# Substitutions in a nanobody against a DUF1697 domain-containing protein

The nanobody covers a largely helical patch on its target, a DUF1697 domain-containing protein. An alanine-rich helix and a helix near the C-terminus supply nonpolar surface, bordered by an acidic loop and by the arginine that ends the chain.

Target sequence: MRFVAFLRNVNQGQRGQPTTDDIRGAFDDAGCRDIRTFQSNGTVLFDADDPASVVQVAEVAVAERSGHAREILWIPLGRLTEIAAIADADAPGLYEVTLHNNGIITADSGEIAEQARRRRCTVVASGDGWALVRNDVAQQGNATPLIEAATGARASSRGLPTVIRLIDRFAR

Starting nanobody: EVQLVESGGGLVQPGRSLTLSCAASGFDVSDEYMGWYRQAPGKQRELVAAIYDEVIVYADSVKGRFTISRDNAKNSIYLQMNSLRPEDTALYYCAALLLSTIKAYWGQGTQVTVSS

Backbone model:
């Protein structure tokens, strides 16, 4: 099955960062198949039978190859295409897709809704290990800080336009 | 020129069914995100159902009652609405999000009214 990984805090090829070859090699070491990187922000497509196990190995391998530990969040490609369909089609630039390690987040929870409002964003939808967040202003990066502050879990986000470009290129 | 034309709205009693249709031109419905949205008076527009390739998404409020479908030969999408409730009353819009340009296109909307 095909998956998408978000490596946290990655700008590939920059000083003090994993290279594209480090990341691709790490997923290969973990036994992933058909590995493709997308852009330079640590977004990786891969095939695996047991993504949870191989991603743990890839995390270790990224640290070993690059000297820099990075958390890796992942989701099935099919789930990512479902999430993209939820957003208001008129304003994709307002949305971020967030992956995290804290189960299902209740978007209607009073505390999370209040923290989101203070951060000028809204949790529009959520599921196991993911959230779709709408910012009040386009191309803002409020989703990761919100989810980490509200849950204590590590998170990584991509703007919905990036997700749509990934889907256009790889999910056809 | 991209156009979307909805039809099939009307006044129906609770528990009855309607089928909405959306005919698209200027692009192939098989290539893009297609969806149905609705807007009740005084409320924000909300997604009802979307289809892209083999992937279908429904709003929780309509799961099990509404079915989206696509007919590529007619370049159209449909919304079968069963077991209609008064809270389904809204202006229903067909929408397309063209992936290559990340641009959305909207129809004019078709009114669905569910009332005794």
């Amino acid at each position: 099955m095909r998956f998408v990984a978000f490596l946290r805090n990655v700008n590939q090829g920059q000083r003090g960062q994993p290279t594209t070859d480090d990341i691709r090699g790490a997923f290969d070491d973990a036994g992933c198949r058909d590995i493709r990187t997308f852009q330079s922000n640590g977004t990786v497509l891969f095939d695996a039978d047991d993504p949870a196990s191989v991603v743990q190995v890839a995390e270790v391998a990224v640290a070993e190859r690059s000297g820099h530990a990075r958390e890796i969040l992942w989701i099935p490609l099919g789930r990512l295409t479902e999430i993209a369909a939820i957003a208001d089609a008129d304003a994709p630039g307002l949305y971020e897709v967030t992956l995290h390690n804290n189960g299902i987040i209740t978007a209607d929870s009073g505390e999370i809704a209040e923290q989101a409002r203070r951060r000028r964003c809204t949790v529009v939808a959520s599921g196991d290990g993911w959230a779709l967040v709408r910012n009040d202003v386009a191309q803002q990066g409020n989703a990761t800080p919100l989810i980490e502050a509200a849950t204590g879990a590590r998170a990584s986000s991509r703007g919905l336009p990036t997700v749509i470009r990934l889907i256009d290129r790889f999910a056809r | 020129e991209v156009q979307l034309v909805e039809s099939g709205g009307g006044l129906v009693q609770p528990g009855r069914s309607l089928t909405l249709s959306c005919a698209a031109s200027g692009f192939d419905v098989s290539d893009e995100y297609m969806g149905w949205y609705r807007q009740a008076p005084g409320k924000q527009r909300e997604l009802v159902a979307a289809i892209y390739d083999e992937v279908i998404v429904y709003a929780d409020s309509v799961k099990g009652r509404f079915t989206i479908s696509r007919d590529n030969a007619k370049n159209s999408i449909y919304l079968q609405m069963n077991s209609l409730r008064p809270e389904d009353t809204a202006l229903y819009y067909c929408a397309a999000l063209l992936l290559s340009t990340i641009k959305a296109y909207w129809g004019q909307g078709t009114q669905v009214t569910v009332s005794s």

In the starting design, the nanobody's CDR1 and CDR2 meet the target helix carrying Thr81, Glu82, Ala84 and Ala85, and also reach target Ile167 and Arg172. CDR3 lies against target Ile164, Asp168 and their neighbors, while framework residues engage the target loop from Ala87 to Asp90. Numbering runs sequentially along each chain and follows no antibody scheme.

All structures and effects on binding described here come from computation, not from measurement. Each mutant is made from and compared with the baseline, meaning the best design so far.

## Tyr52Phe

Binder Tyr52, in CDR2, rests against target Ile167, and phenylalanine removes only its hydroxyl. As a result of this substitution, predicted affinity toward the target is gained.

Phe52 keeps the contact with Ile167 and also meets target Thr81. A plain ring probably sits more comfortably beside these side chains, since it has no polar tip to withdraw from water. Tyr52Phe enters the baseline.

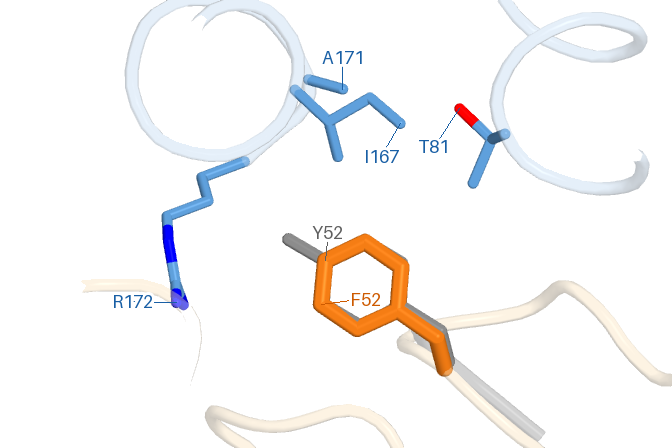
Tyr52Phe, with the old side chain in gray, the new one in orange, and target Thr81, Ile167, Ala171 and Arg172 in blue. The close-ups each come from a single predicted structure, whose polar contacts are dashed; the text goes by what most predictions agree on, which may be fewer bonds.

## Val55Thr

Binder Val55, also in CDR2, lies against target Thr81 and Glu82. Threonine has the same branched shape, with a hydroxyl in place of a methyl group. The substitution is predicted to leave binding about as it is.

Thr55 forms a hydrogen bond with Thr81 and still touches Glu82, while binder Tyr37 loses its hydrogen bond to the backbone of target Ala89. The gain and loss may roughly cancel. The baseline keeps valine.

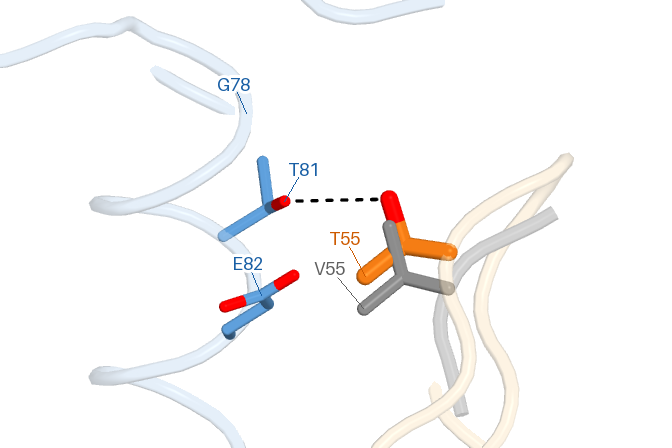
Val55Thr beside target Gly78, Thr81 and Glu82.

## Val55Pro

Proline now replaces the same valine over target Thr81 and Glu82. This mutant's computed affinity for the target decreases sharply.

No reliable bound arrangement emerges, so new contacts cannot be assigned. Proline restricts the backbone and lacks an amide hydrogen, and it may distort a stretch of CDR2 that accommodates both valine and threonine. Val55 stays.

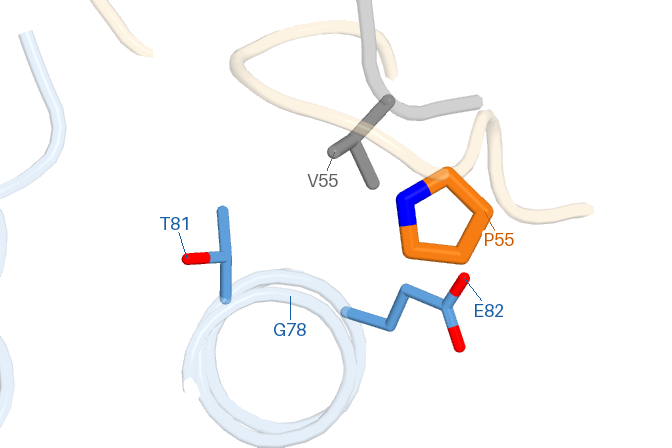
Val55Pro laid onto the baseline's pose, with target Gly78, Thr81 and Glu82.

## Leu99Ile

In CDR3, binder Leu99 sits against target Ile164 and Asp168. Isoleucine is the same size but branches closer to the backbone. The predicted verdict on this change is strongly destabilizing for binding.

The mutant cannot be placed on the target with confidence. Because both residues are hydrophobic, shape is the likely cause: the earlier branch may crowd the loop or misdirect the side chain. Leucine is retained.

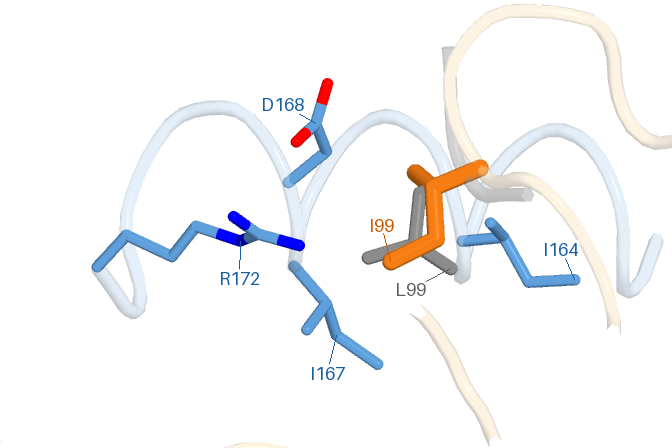
Leu99Ile with target Ile164, Ile167, Asp168 and Arg172.

## Tyr33Thr

Binder Tyr33, in CDR1, forms a hydrogen bond with the backbone of target Thr81 and covers Ala84 and Ala85. Threonine offers a hydroxyl on a much shorter side chain. With this substitution, a great deal of predicted affinity is lost.

The modelled complex is too uncertain for its contacts to be read. Threonine probably cannot span the distance to the helix or fill the space left by the ring. The substitution is set aside.

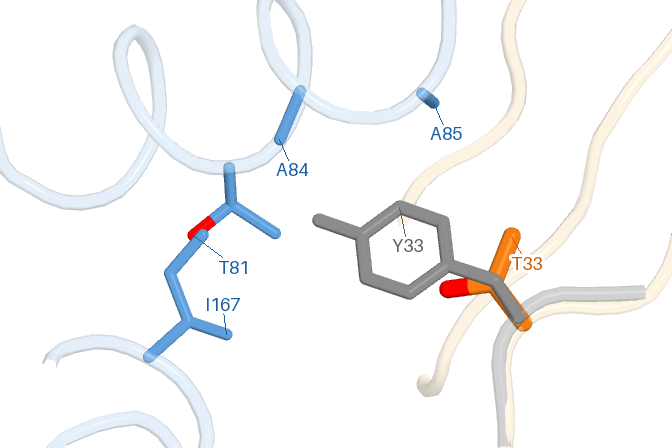
Tyr33Thr laid onto the baseline's pose, with target Thr81, Ala84, Ala85 and Ile167.

## Ser100Arg

Binder Ser100, in CDR3, only grazes target Asp168. Placing a long, positively charged arginine here strengthens modelled binding to the target.

Arg100 also makes only marginal contact with Asp168, so the contacts do not explain the gain. Longer-range attraction to the acidic side chain is plausible, although no salt bridge appears. Ser100Arg is carried forward, making the baseline Tyr52Phe + Ser100Arg.

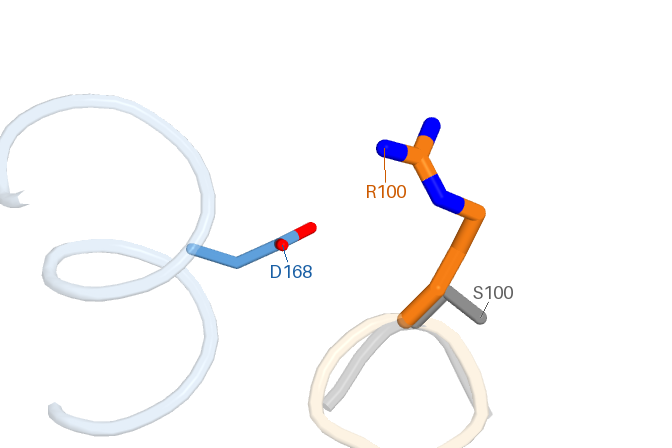
Ser100Arg near target Asp168.

## Leu99Met

Binder Leu99, still against target Ile164 and Asp168, is exchanged for the flexible, unbranched methionine. The mutant's predicted affinity decreases.

Met99 keeps both contacts and adds target Ile167, while binder Phe52 now reaches target Arg172. These additions do not account for the decline. Methionine may fit less snugly than leucine, or give up more freedom when it settles against the helix. The baseline is unchanged.

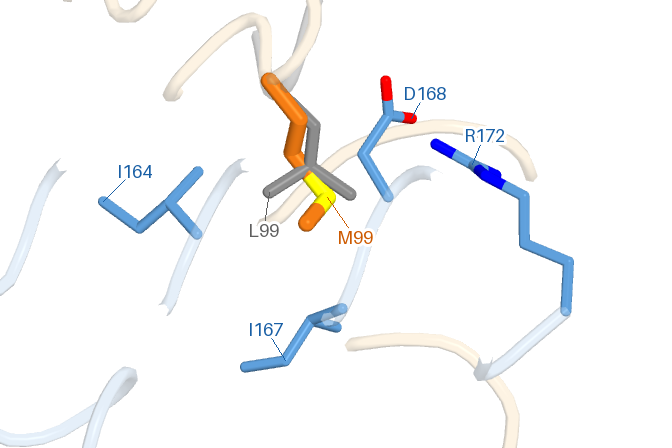
Leu99Met among target Ile164, Ile167, Asp168 and Arg172.

## Tyr33Phe

In the current baseline, binder Tyr33 touches target Ala85 and forms a hydrogen bond with the backbone of Thr81. Phenylalanine keeps the ring and drops the hydroxyl. The change is computed to be stabilizing for binding.

Phe33 lacks the hydrogen bond and lies against target Thr81, Ala84 and Ile167. Without its hydroxyl, the ring seems free to bridge the two helices, and that nonpolar fit may be worth more than the bond it replaces. The baseline becomes Tyr33Phe + Tyr52Phe + Ser100Arg.

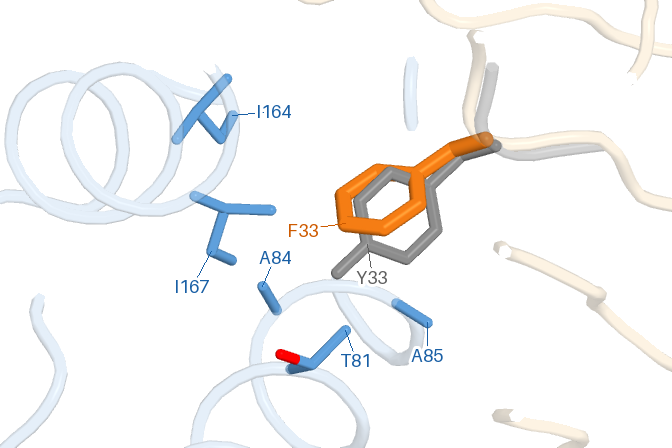
Tyr33Phe with target Thr81, Ala84, Ala85, Ile164 and Ile167.

## Arg100Tyr

Binder Arg100, at the fringe of target Asp168, is replaced by tyrosine, which is large but uncharged. As a result, predicted affinity toward the target is lost.

Tyr100 brushes Asp168 just as lightly, so direct contacts offer no explanation. Both serine and tyrosine fare worse than arginine, which suggests that charge matters more here than bulk. Arg100 remains.

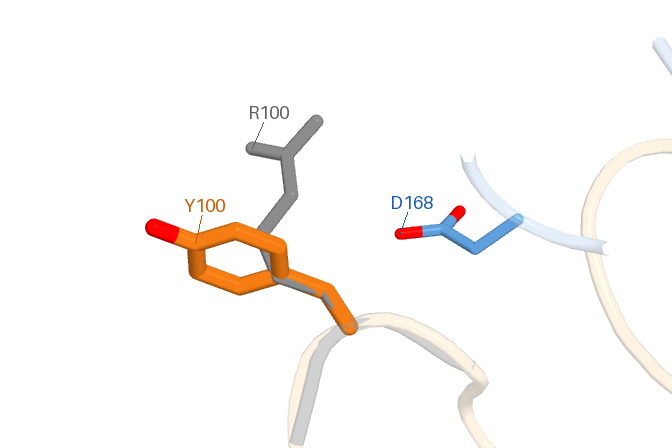
Arg100Tyr near target Asp168.

## Phe33Ile

Binder Phe33 spans target Thr81, Ala84 and Ile167. Isoleucine is also nonpolar, but shorter and branched. This substitution greatly weakens predicted binding.

Ile33 gives up those contacts and touches only target Ala85. Together with the threonine mutant, this suggests that the position needs the reach and flat face of an aromatic ring, and that hydrophobicity alone is insufficient. The baseline keeps phenylalanine.

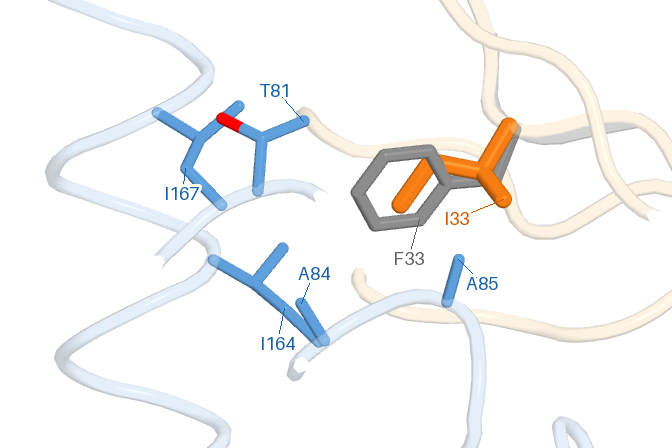
Phe33Ile with target Thr81, Ala84, Ala85, Ile164 and Ile167.

## Ala50Asn

Binder Ala50, in CDR2, scarcely reaches target Ala85, and asparagine extends it with a polar amide. The mutant's computed affinity is essentially maintained.

Asn50 rests on Ala85 and forms a hydrogen bond with its backbone, while binder Leu99 gains contact with target Ile167. The new interactions may only repay the cost of stripping water from the amide. Alanine stays in the baseline.

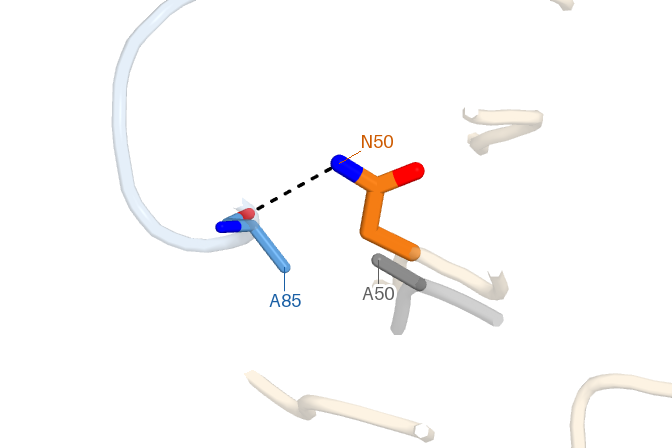
Ala50Asn beside target Ala85.

## Leu99Tyr

Tyrosine puts an aromatic ring where binder Leu99 meets target Ile164 and Asp168. The modelled effect on binding is strongly destabilizing.

Tyr99 holds both contacts and adds target Ile167. However, binder Asp31 loses its salt bridge with target Arg172, and binder Phe33 parts from target Thr81 and Ala84. The larger residue probably makes room for itself by displacing CDR1, so a local gain comes with losses elsewhere. Leu99 is kept.

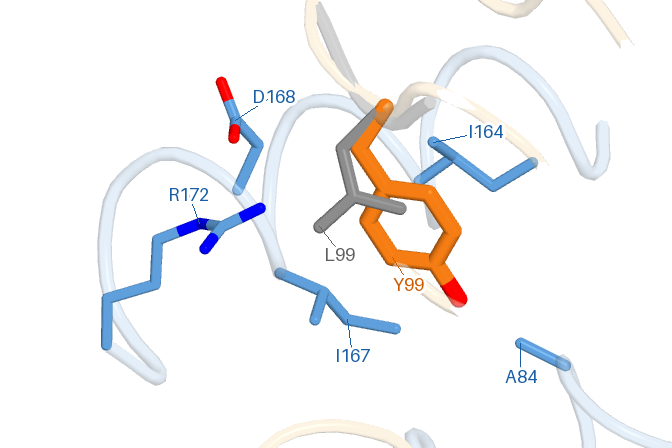
Leu99Tyr with target Ala84, Ile164, Ile167, Asp168 and Arg172.

## Asp31Tyr

Binder Asp31, in CDR1, holds target Arg172 through a salt bridge and a hydrogen bond from its own backbone. Tyrosine removes the negative charge. With this substitution, predicted affinity is neither appreciably gained nor lost.

Tyr31 keeps the backbone hydrogen bond, but the salt bridge is gone. That ion pair evidently contributes little in the model, perhaps because water competes for both charges. The substitution is not carried forward.

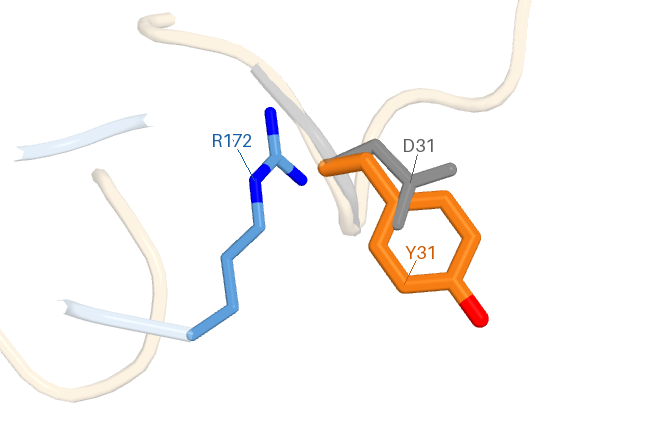
Asp31Tyr beside target Arg172.

## Glu32Asp

The next CDR1 residue, binder Glu32, has only glancing contact with target Arg172. Aspartate carries the same charge on a shorter side chain. The substitution leaves expected binding much as it is.

Asp32 is similarly peripheral to Arg172. With the charge conserved and no close fit to disturb, there is probably little for the target to distinguish. Glu32 remains.

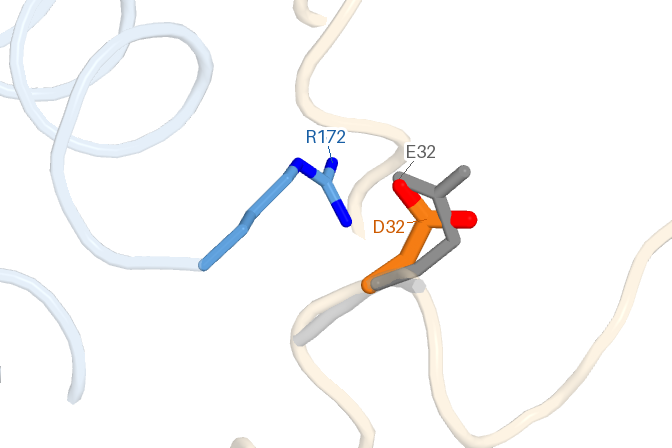
Glu32Asp near target Arg172.

## Arg100Lys

Binder Arg100, which only skims target Asp168, is exchanged for lysine, another long, positively charged residue. The mutant's predicted affinity holds at about the baseline level.

Lys100 forms a salt bridge with Asp168, and binder Leu99 picks up contact with target Ile167. Since the closer pairing brings no clear benefit, positive charge in this neighborhood may be what counts, a reading that also fits serine and tyrosine. The baseline keeps arginine.

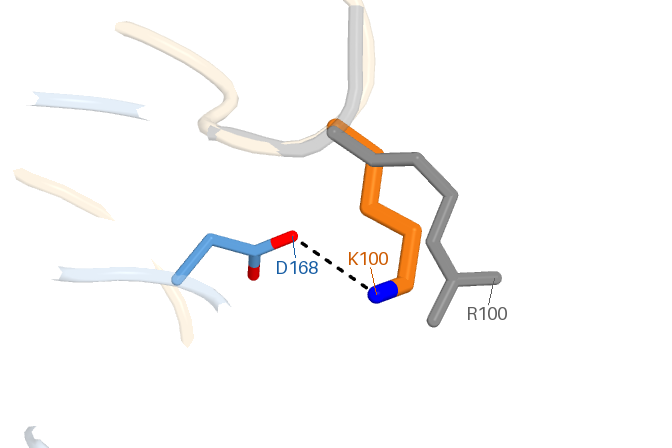
Arg100Lys near target Asp168.

## The resulting design

The best design of the series is Tyr33Phe + Tyr52Phe + Ser100Arg. It is predicted to bind far better than the starting nanobody, and its interface is modelled with confidence.

Final nanobody: EVQLVESGGGLVQPGRSLTLSCAASGFDVSDEFMGWYRQAPGKQRELVAAIFDEVIVYADSVKGRFTISRDNAKNSIYLQMNSLRPEDTALYYCAALLLRTIKAYWGQGTQVTVSS

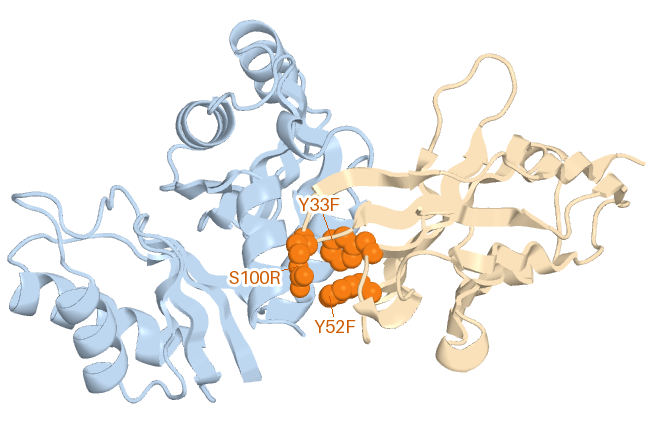
The whole final complex, with the target in pale blue, the binder in pale orange, and the side chains from Tyr33Phe + Tyr52Phe + Ser100Arg as orange spheres.

## What the target wants from a binder

The predictions favor a nonpolar center with closely matched shapes. Binder positions 33 and 52 both do better with phenylalanine than with tyrosine, each ring lying against target Thr81 and Ile167. Position 99 favors leucine against target Ile164 and Asp168, and position 55 accepts a small branched residue, valine or threonine. At position 100, near target Asp168, either arginine or lysine supplies the preferred positive charge.

Other binder residues complete the modelled interface, although their preferences are untested. Ile102 lies among target Pro92, Pro161, Ile164 and Arg165. Leu47, Val57 and Ala104 meet target Ile86, Glu82 and Ala89, respectively. At the target's acidic loop, binder Arg45 forms salt bridges with Asp88 and Asp90, and binder Trp106 makes a hydrogen bond to Asp90.

Added polar bonds at binder positions 50 and 55 bring no clear predicted advantage, and positions 31 and 32 tolerate the changes tried. The predictions argue against short, nonaromatic side chains at 33, proline at 55, isoleucine, methionine or tyrosine at 99, and removal of the positive charge at 100.